Shaping a minibinder for a bacterial molybdenum cofactor carrier

This site poses a problem of mixed chemistry: nonpolar side chains on two helices lie among arginines, flexible loops and a strand with exposed backbone. A binder has to cover the greasy parts without leaving polar groups stranded. The target is a bacterial molybdenum cofactor carrier, possibly a single domain of it, and the binder is a helical protein of 91 residues. Every structure and outcome here is a computer prediction, with no experimental confirmation.

Target sequence: MPTIERIRSGGQTGADRGALDAARDAGIPITGWCPRGGWAEDAPDPPGVRAAYPELTETDTDDPADRTIRNVRDADATLIVVPAEAWHSPGTDLTRQAALRLGRPVLTLADDDLAPVTAWLETVGCRELNVAGPRESQAPGIHARTREVVRRLLRE

Starting binder: QRLSKFIFYSIVGQDPQGPIDPSFYDRFEEKAPKDFLEEHDRLVEQLRRGEISYEELFRKFFSRLPRVVEENLKDDKELYERLRRILEVAQ

A model of the two together, with the target as the first chain:
Amino acid sequence: MPTIERIRSGGQTGADRGALDAARDAGIPITGWCPRGGWAEDAPDPPGVRAAYPELTETDTDDPADRTIRNVRDADATLIVVPAEAWHSPGTDLTRQAALRLGRPVLTLADDDLAPVTAWLETVGCRELNVAGPRESQAPGIHARTREVVRRLLRE
Amino acid sequence: QRLSKFIFYSIVGQDPQGPIDPSFYDRFEEKAPKDFLEEHDRLVEQLRRGEISYEELFRKFFSRLPRVVEENLKDDKELYERLRRILEVAQ
Repeated sequence: MPTIERIRSGGQTGADRGALDAARDAGIPITGWCPRGGWAEDAPDPPGVRAAYPELTETDTDDPADRTIRNVRDADATLIVVPAEAWHSPGTDLTRQAALRLGRPVLTLADDDLAPVTAWLETVGCRELNVAGPRESQAPGIHARTREVVRRLLRE
Repeated sequence: QRLSKFIFYSIVGQDPQGPIDPSFYDRFEEKAPKDFLEEHDRLVEQLRRGEISYEELFRKFFSRLPRVVEENLKDDKELYERLRRILEVAQ
């Protein structure tokens, strides 16, 4: 029985989008906070990312920190998918800081070993998972990798 | 089985200066008091069973961590400094 009932992200390219696409492929509902206007690097003009992902809700601010914090707050746990050990960016650092301040579970995945991730999700009782990570422009290939990671987490 | 390691990383892997390397828990485990580690194991098992929330475990971990850092970890500068930063953010 799958433990994850909903996938959440900010709708940005890369990890965010990969997670949403994996959820749709599996017939799992999606949600999330996105910036005002639905801004994403590949969809700069309103309605932005919401044209293809109308399930996302815009914040009332341009501050990218606001929607990041809200996605951490509103999920049961956050998974950060990164291309390598010790990889970080201002965006992923913000996600980690939000989780720490809010006392929410967060885990960073840098390899292909999902067994610790599955154990972690079961232990914290995660039904709604927030997925974060780099934009596609920051880490080319991270969309496809995150789509595959989430596909594996959601499978049967 | 060390589910405690995964929950530890969920709690402390949020260093503001980026992710912590994979050896971090092993080094912490070598230096932290045995009673602290045993309490952490117990709380993690309670969490797994649904007997406490993650937020409750989090609060209990951070109530004891400052003493552990100051009394047990000073001889590993990286471990000490990273946990000090995490304590500052969590407050």

All swaps are made in the binder. Each variant is built from and compared with the template, the best design so far.

Where does a variant with isoleucine in place of Phe6 land relative to the template?

Result: Above it, in the prediction. On the binder's first helix, phenylalanine rests against the target's Pro116. Isoleucine keeps that contact and also meets Trp120. The branched side chain may fit this nonpolar patch well, though that does not make the added contact essential. This variant becomes the template.

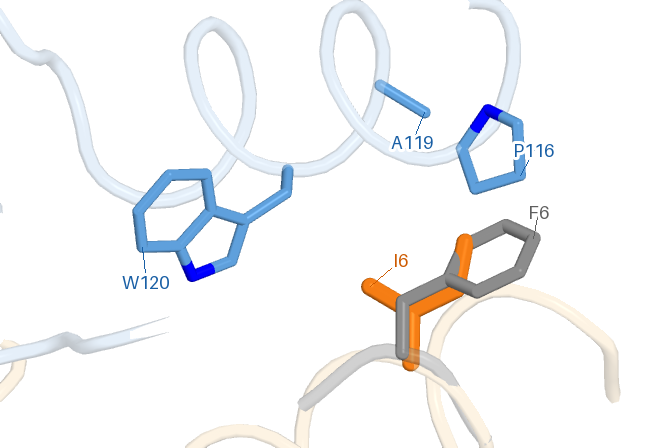
Isoleucine in place of Phe6 beside target Pro116, Ala119 and Trp120, with the old side chain gray, the new one orange and the target's residues blue. These views use one predicted model apiece and draw its polar contacts as dashes; the text counts only contacts that most of the models share.

Does tyrosine in place of Gln17 give the target a stronger partner?

Result: No, an equivalent one is predicted. This loop glutamine has no lasting hold on the target in the template, and tyrosine only grazes the target's His88 and Asp93, probably burying little surface. Gln17 stays.

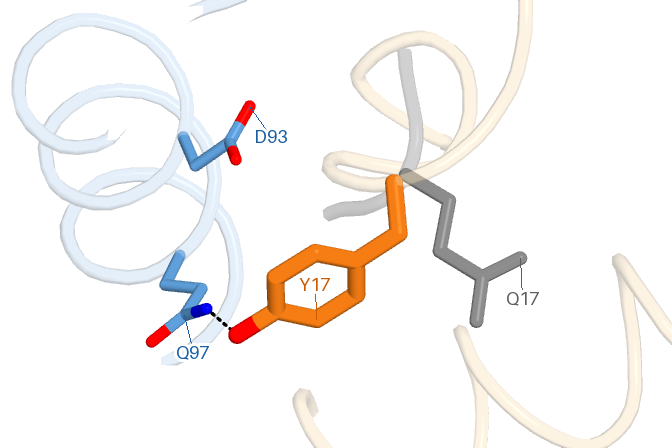
Tyrosine in place of Gln17, with target Asp93 and Gln97.

Do methionine in place of Ile7, serine in place of Ile20 and valine in place of Ile86 together help or harm binding?

Result: They are predicted to help. On the first helix, the longer methionine keeps the target's Thr123 and reaches Val124. Position 20, in a loop, makes no steady contact either way, and position 86, on the fifth helix, stays against target Leu100. The binder's Gln14 and Pro19 let go of target Arg96 and Ala86, respectively. No single swap can be credited, and all three enter the template.

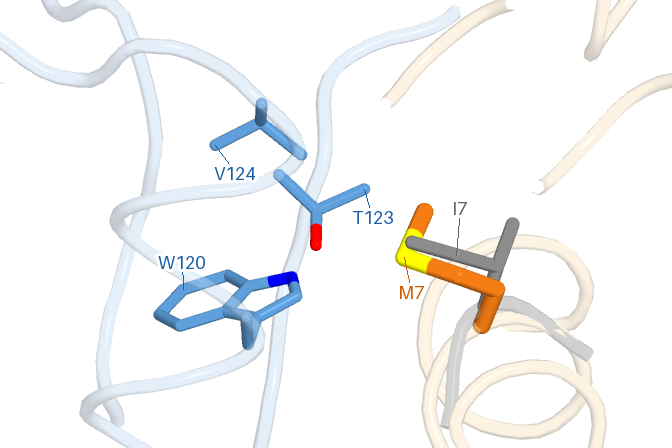
Methionine in place of Ile7, with target Trp120, Thr123 and Val124.

Does isoleucine in place of Met7, a reversal, tend to improve or spoil binding?

Result: It seems to do neither in the model. Isoleucine holds the target's Thr123 but gives up Val124, which the binder's Tyr54 now touches. Either nonpolar side chain serves, suggesting that the previous gain did not depend on methionine. The template keeps Met7.

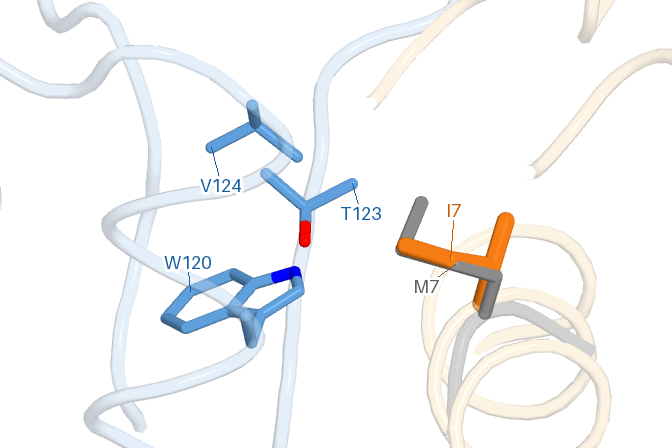
Isoleucine in place of Met7, with target Trp120, Thr123 and Val124.

Is glutamate in place of Tyr54 worth making?

Result: Probably not; binding is predicted to fall steeply. Tyrosine, on the fourth helix, lies across the target's loop of Gly103, Arg104 and Pro105. With glutamate, no reliable complex emerges. A negative charge may be costly to shield from water here, even with an arginine nearby. Tyr54 stays.

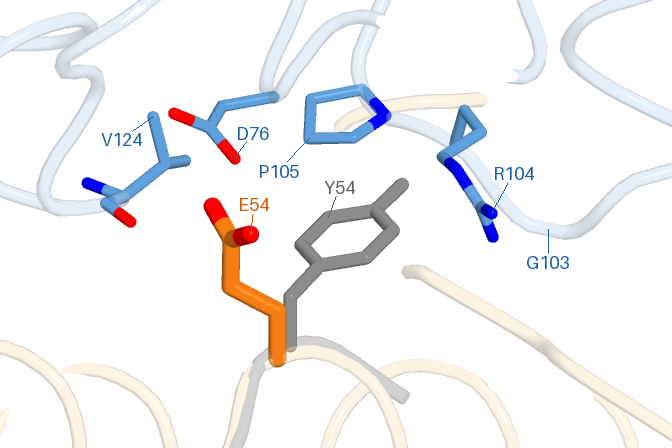
Glutamate in place of Tyr54, laid onto the template's pose, with target Gly103, Arg104, Pro105 and Val124.

Where does a variant with threonine in place of Leu3, tryptophan in place of Val44 and tyrosine in place of Arg48 land?

Result: Far below the template in the prediction, with its position on the target uncertain. Leu3, on the first helix, covers the target's Ala119 and Thr123, while Val44 and Arg48, on the third, just brush Thr123. Lost nonpolar cover or crowding by two new rings could be responsible. None is kept.

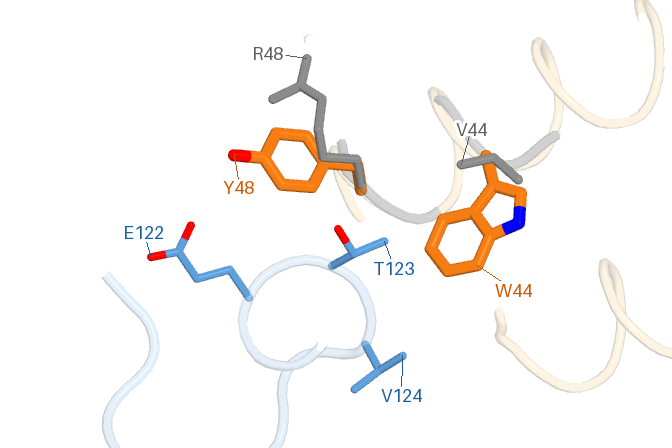
Tryptophan in place of Val44 and tyrosine in place of Arg48, laid onto the template's pose, with target Glu122, Thr123 and Val124.

Do glycine in place of Gln1, tryptophan in place of Met7 and glutamate in place of Asp15 give the target a stronger partner?

Result: No, a weaker one is predicted. Position 1 stays clear of the target, and tryptophan adds the target's Pro105 and Trp120 to methionine's contacts. In the loop, Asp15 forms a salt bridge with target Arg96 and touches Thr108, whereas the longer glutamate merely skims Ala86.

Arg96 instead hydrogen-bonds to the binder's backbone at Ile11 and Val12. The binder's Ser10 loses its hydrogen bond to Trp120, and Phe62 leaves target Leu100. Disturbed polar pairings may outweigh the extra packing, but the swaps are not separated. The template stands.

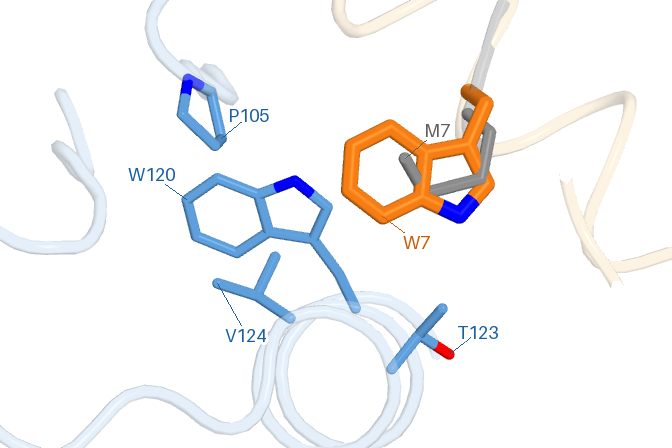
Tryptophan in place of Met7, with target Pro105, Trp120, Thr123 and Val124.

Do aspartate in place of Ser10, histidine in place of Phe58 and asparagine in place of Phe62 help or harm binding?

Result: They harm it greatly in the prediction, leaving no dependable pose. Ser10, on the first helix, hydrogen-bonds to the target's Val106 backbone and to Trp120. Both phenylalanines, on the fourth helix, cover target Leu100. A charge in a snug site and polar groups against a leucine are both plausible causes. All three are dropped.

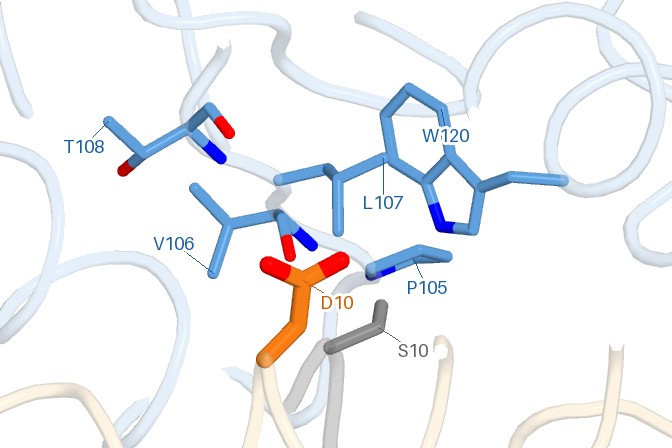
Aspartate in place of Ser10, laid onto the template's pose, with target Val106, Leu107 and Trp120.

Does isoleucine in place of Tyr54 tend to improve or spoil binding?

Result: Neither, by the prediction. Of tyrosine's partners on the target, isoleucine retains only Pro105. The binder's Phe58 moves from Leu100 to Arg104, and its Ser10 gains a backbone-to-backbone hydrogen bond with Val106. These adjustments may make up for the missing ring. Tyr54 remains.

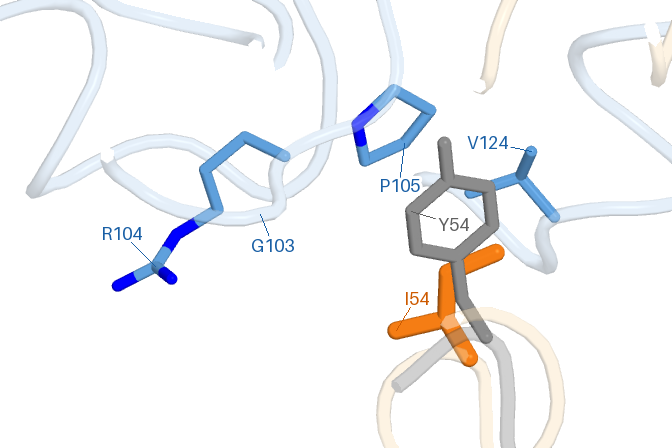
Isoleucine in place of Tyr54, with target Gly103, Arg104, Pro105 and Val124.

Is tryptophan in place of Val89 worth making?

Result: Not for binding; no real change is expected. Valine, on the fifth helix, meets the target's Gln97, Leu100 and Arg101. Tryptophan keeps the first two, while the binder's Ala90 loses Leu100 and its Ile6 loses target Leu107. The bulk appears tolerated but brings no benefit, so Val89 stays.

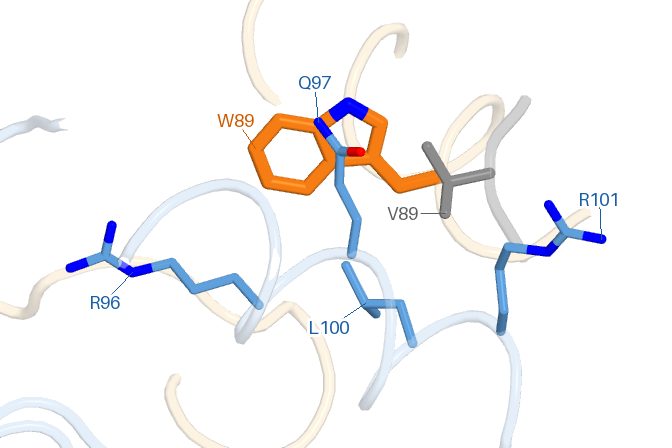
Tryptophan in place of Val89, with target Gln97, Leu100 and Arg101.

Where does a variant with isoleucine in place of Ser10, glutamate in place of Val12 and tyrosine in place of Ala90 land?

Result: Far below the template, with no trustworthy complex predicted. Isoleucine lacks serine's hydrogen-bonding hydroxyl. The other swaps put a charge where Val12, on the first helix, grazes the target's Leu100, and a large ring where Ala90, on the fifth, rests against it. Any of these could contribute, and none is kept.

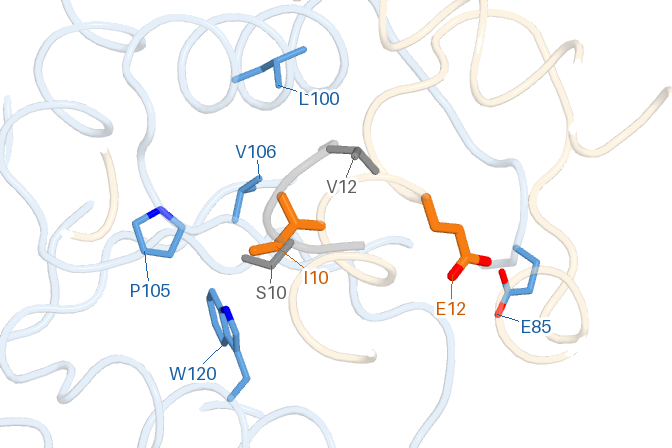
Isoleucine in place of Ser10 and glutamate in place of Val12, with target Leu100, Val106 and Trp120.

Do methionine in place of Gln1, asparagine in place of Ser10 and leucine in place of Arg48 give the target a stronger partner?

Result: No, a much weaker one is predicted, without a settled pose. Gln1 and Arg48 have little or no contact with the target, so suspicion falls on position 10, though it is not isolated. Asparagine can hydrogen-bond but may be too large for serine's niche. The template is unchanged.

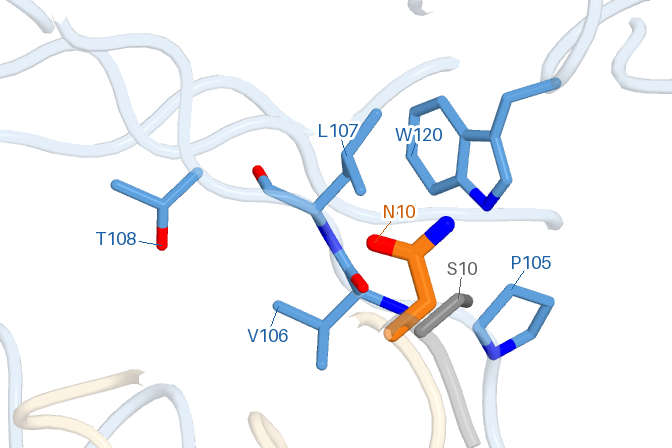
Asparagine in place of Ser10, laid onto the template's pose, with target Val106, Leu107 and Trp120.

Do methionine in place of Ile6, alanine in place of Ser10 and glutamine in place of Tyr54 help or harm binding?

Result: They are predicted to harm it severely, and the docking becomes uncertain. Alanine is small enough but has no hydroxyl for the target's Val106 and Trp120. However, the side chains covering target Pro116 and Pro105 change too, so the blame cannot be assigned. None is carried forward.

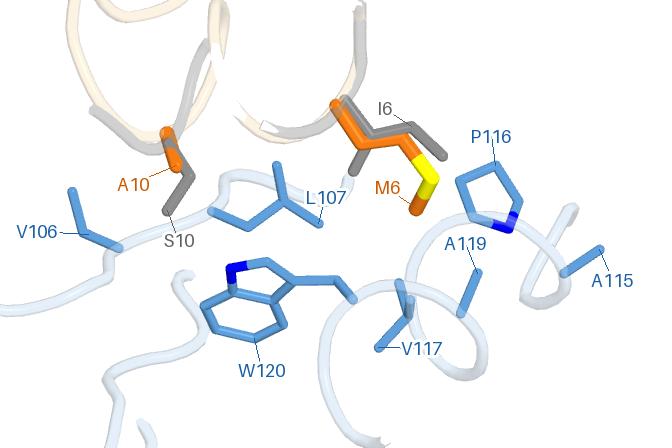
Methionine in place of Ile6 and alanine in place of Ser10, laid onto the template's pose, with target Val106, Leu107, Pro116 and Trp120.

Does asparagine in place of Tyr54 tend to improve or spoil binding?

Result: It seems to do neither in the model. Asparagine leaves tyrosine's loop contacts to touch the target's Val124 and hydrogen-bond to its backbone, while the binder's Phe58 shifts from Leu100 to Arg104 and Pro105. Since a neutral polar residue is accepted, glutamate's trouble more likely comes from charge. The template keeps Tyr54.

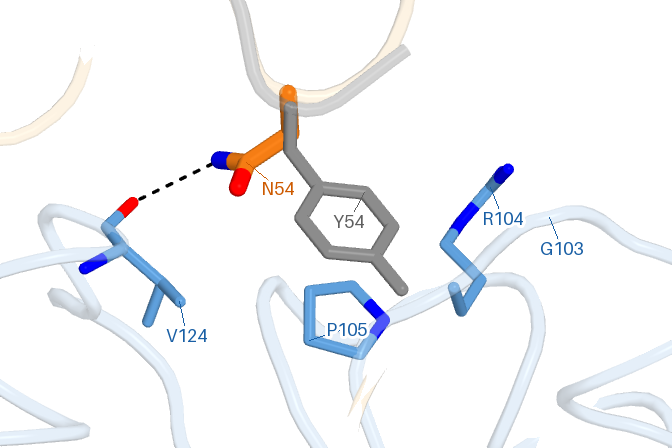
Asparagine in place of Tyr54, with target Gly103, Arg104, Pro105 and Val124.

Are phenylalanine in place of Leu47, proline in place of Arg48 and phenylalanine in place of Val89 worth making?

Result: Probably not; a large fall in binding is predicted. On the third helix, position 47 moves from the target's Thr123 to Val124, and proline makes no steady contact. Phe89 keeps target Leu100 but trades Gln97 and Arg101 for Asp93. The binder's Ile6 loses Leu107 and Pro116, and its Met7 loses Val124. Proline may distort its helix and unseat neighbors, though no swap is tested alone. All are discarded.

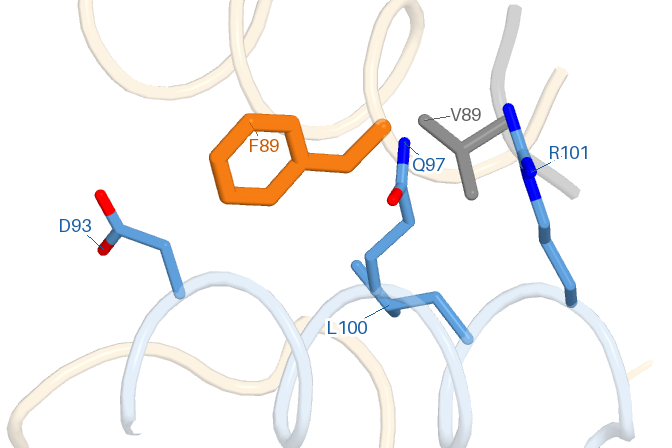
Phenylalanine in place of Val89, with target Asp93, Gln97, Leu100 and Arg101.

Where does a variant with serine in place of Gln1, arginine in place of Ile6 and tryptophan in place of Val12 land?

Result: Far below the template in the prediction, with no convincing pose. Gln1 has no steady contact to lose. Arginine would bring a charge among the target's nonpolar Leu107, Pro116 and Trp120, and tryptophan may crowd the space near Leu100. Either could explain the drop, and the template stands.

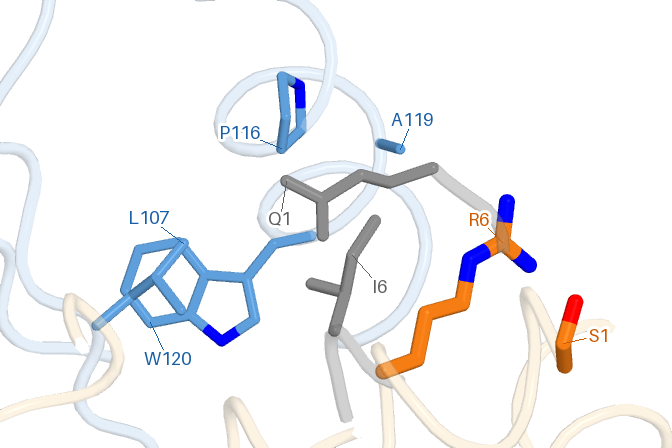
Serine in place of Gln1 and arginine in place of Ile6, laid onto the template's pose, with target Leu107, Pro116 and Trp120.

Does tyrosine in place of Ile6 give the target a stronger partner?

Result: No, an equivalent one is predicted. Tyrosine keeps the target's Leu107 and Pro116 but loses Trp120. A ring is therefore acceptable in this template, and the contacts do not fully explain isoleucine's earlier advantage over phenylalanine. Ile6 stays.

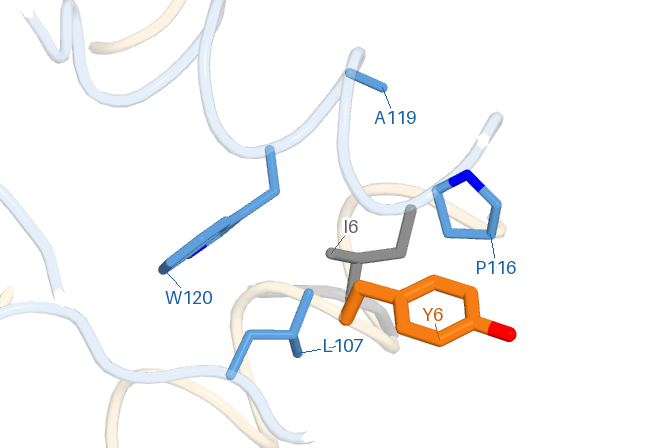
Tyrosine in place of Ile6, with target Leu107, Pro116 and Trp120.

Does leucine in place of Ala90 help or harm binding?

Result: Neither, really, in the prediction. Both side chains rest on the target's Leu100, which several binder residues already cover, so extra carbon probably adds little. Ala90 stays.

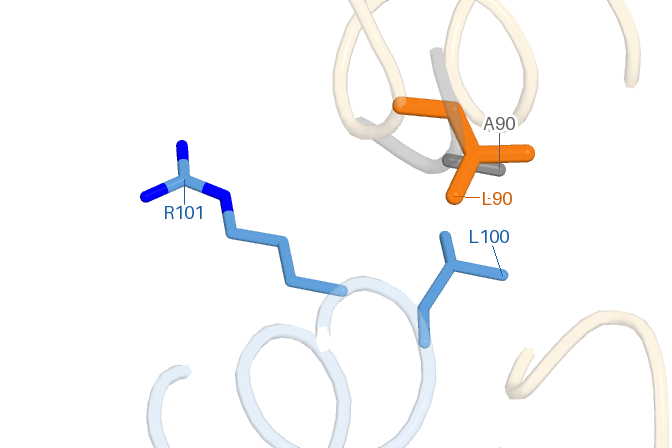
Leucine in place of Ala90, with target Leu100 and Arg101.

The best design overall carries isoleucine in place of Phe6, methionine in place of Ile7, serine in place of Ile20 and valine in place of Ile86. It is predicted to bind far better than the starting design, with a confidently modelled interface.

Final binder: QRLSKIMFYSIVGQDPQGPSDPSFYDRFEEKAPKDFLEEHDRLVEQLRRGEISYEELFRKFFSRLPRVVEENLKDDKELYERLRRVLEVAQ

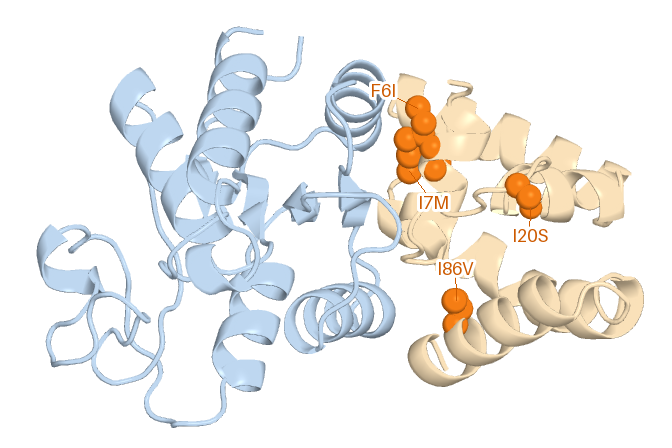
The whole final complex, with the target pale blue, the binder pale orange and the side chains that differ from the start as orange spheres.

The predictions favor nonpolar cover on two patches of the target. Binder Leu3, Ile6, Met7 and Leu47 cover the helix running from Pro116 to Val124, with tyrosine also acceptable at 6 and isoleucine at 7. Binder Phe58, Phe62, Val86, Val89 and Ala90 surround target Leu100, and enlarging 89 or 90 alone gains nothing. Position 54 accepts tyrosine, isoleucine or asparagine, all uncharged.

Among polar contacts, the predictions favor keeping the binder's small Ser10, bonded to target Val106 and Trp120, and its Asp15, paired with target Arg96, although both are replaced only alongside other swaps. In the final model, binder Gln17 also hydrogen-bonds to target His88. The clearest thing to avoid is glutamate at 54. Less certainly, the predictions discourage a charge at 6, polar residues at 58 and 62, and proline within the third helix.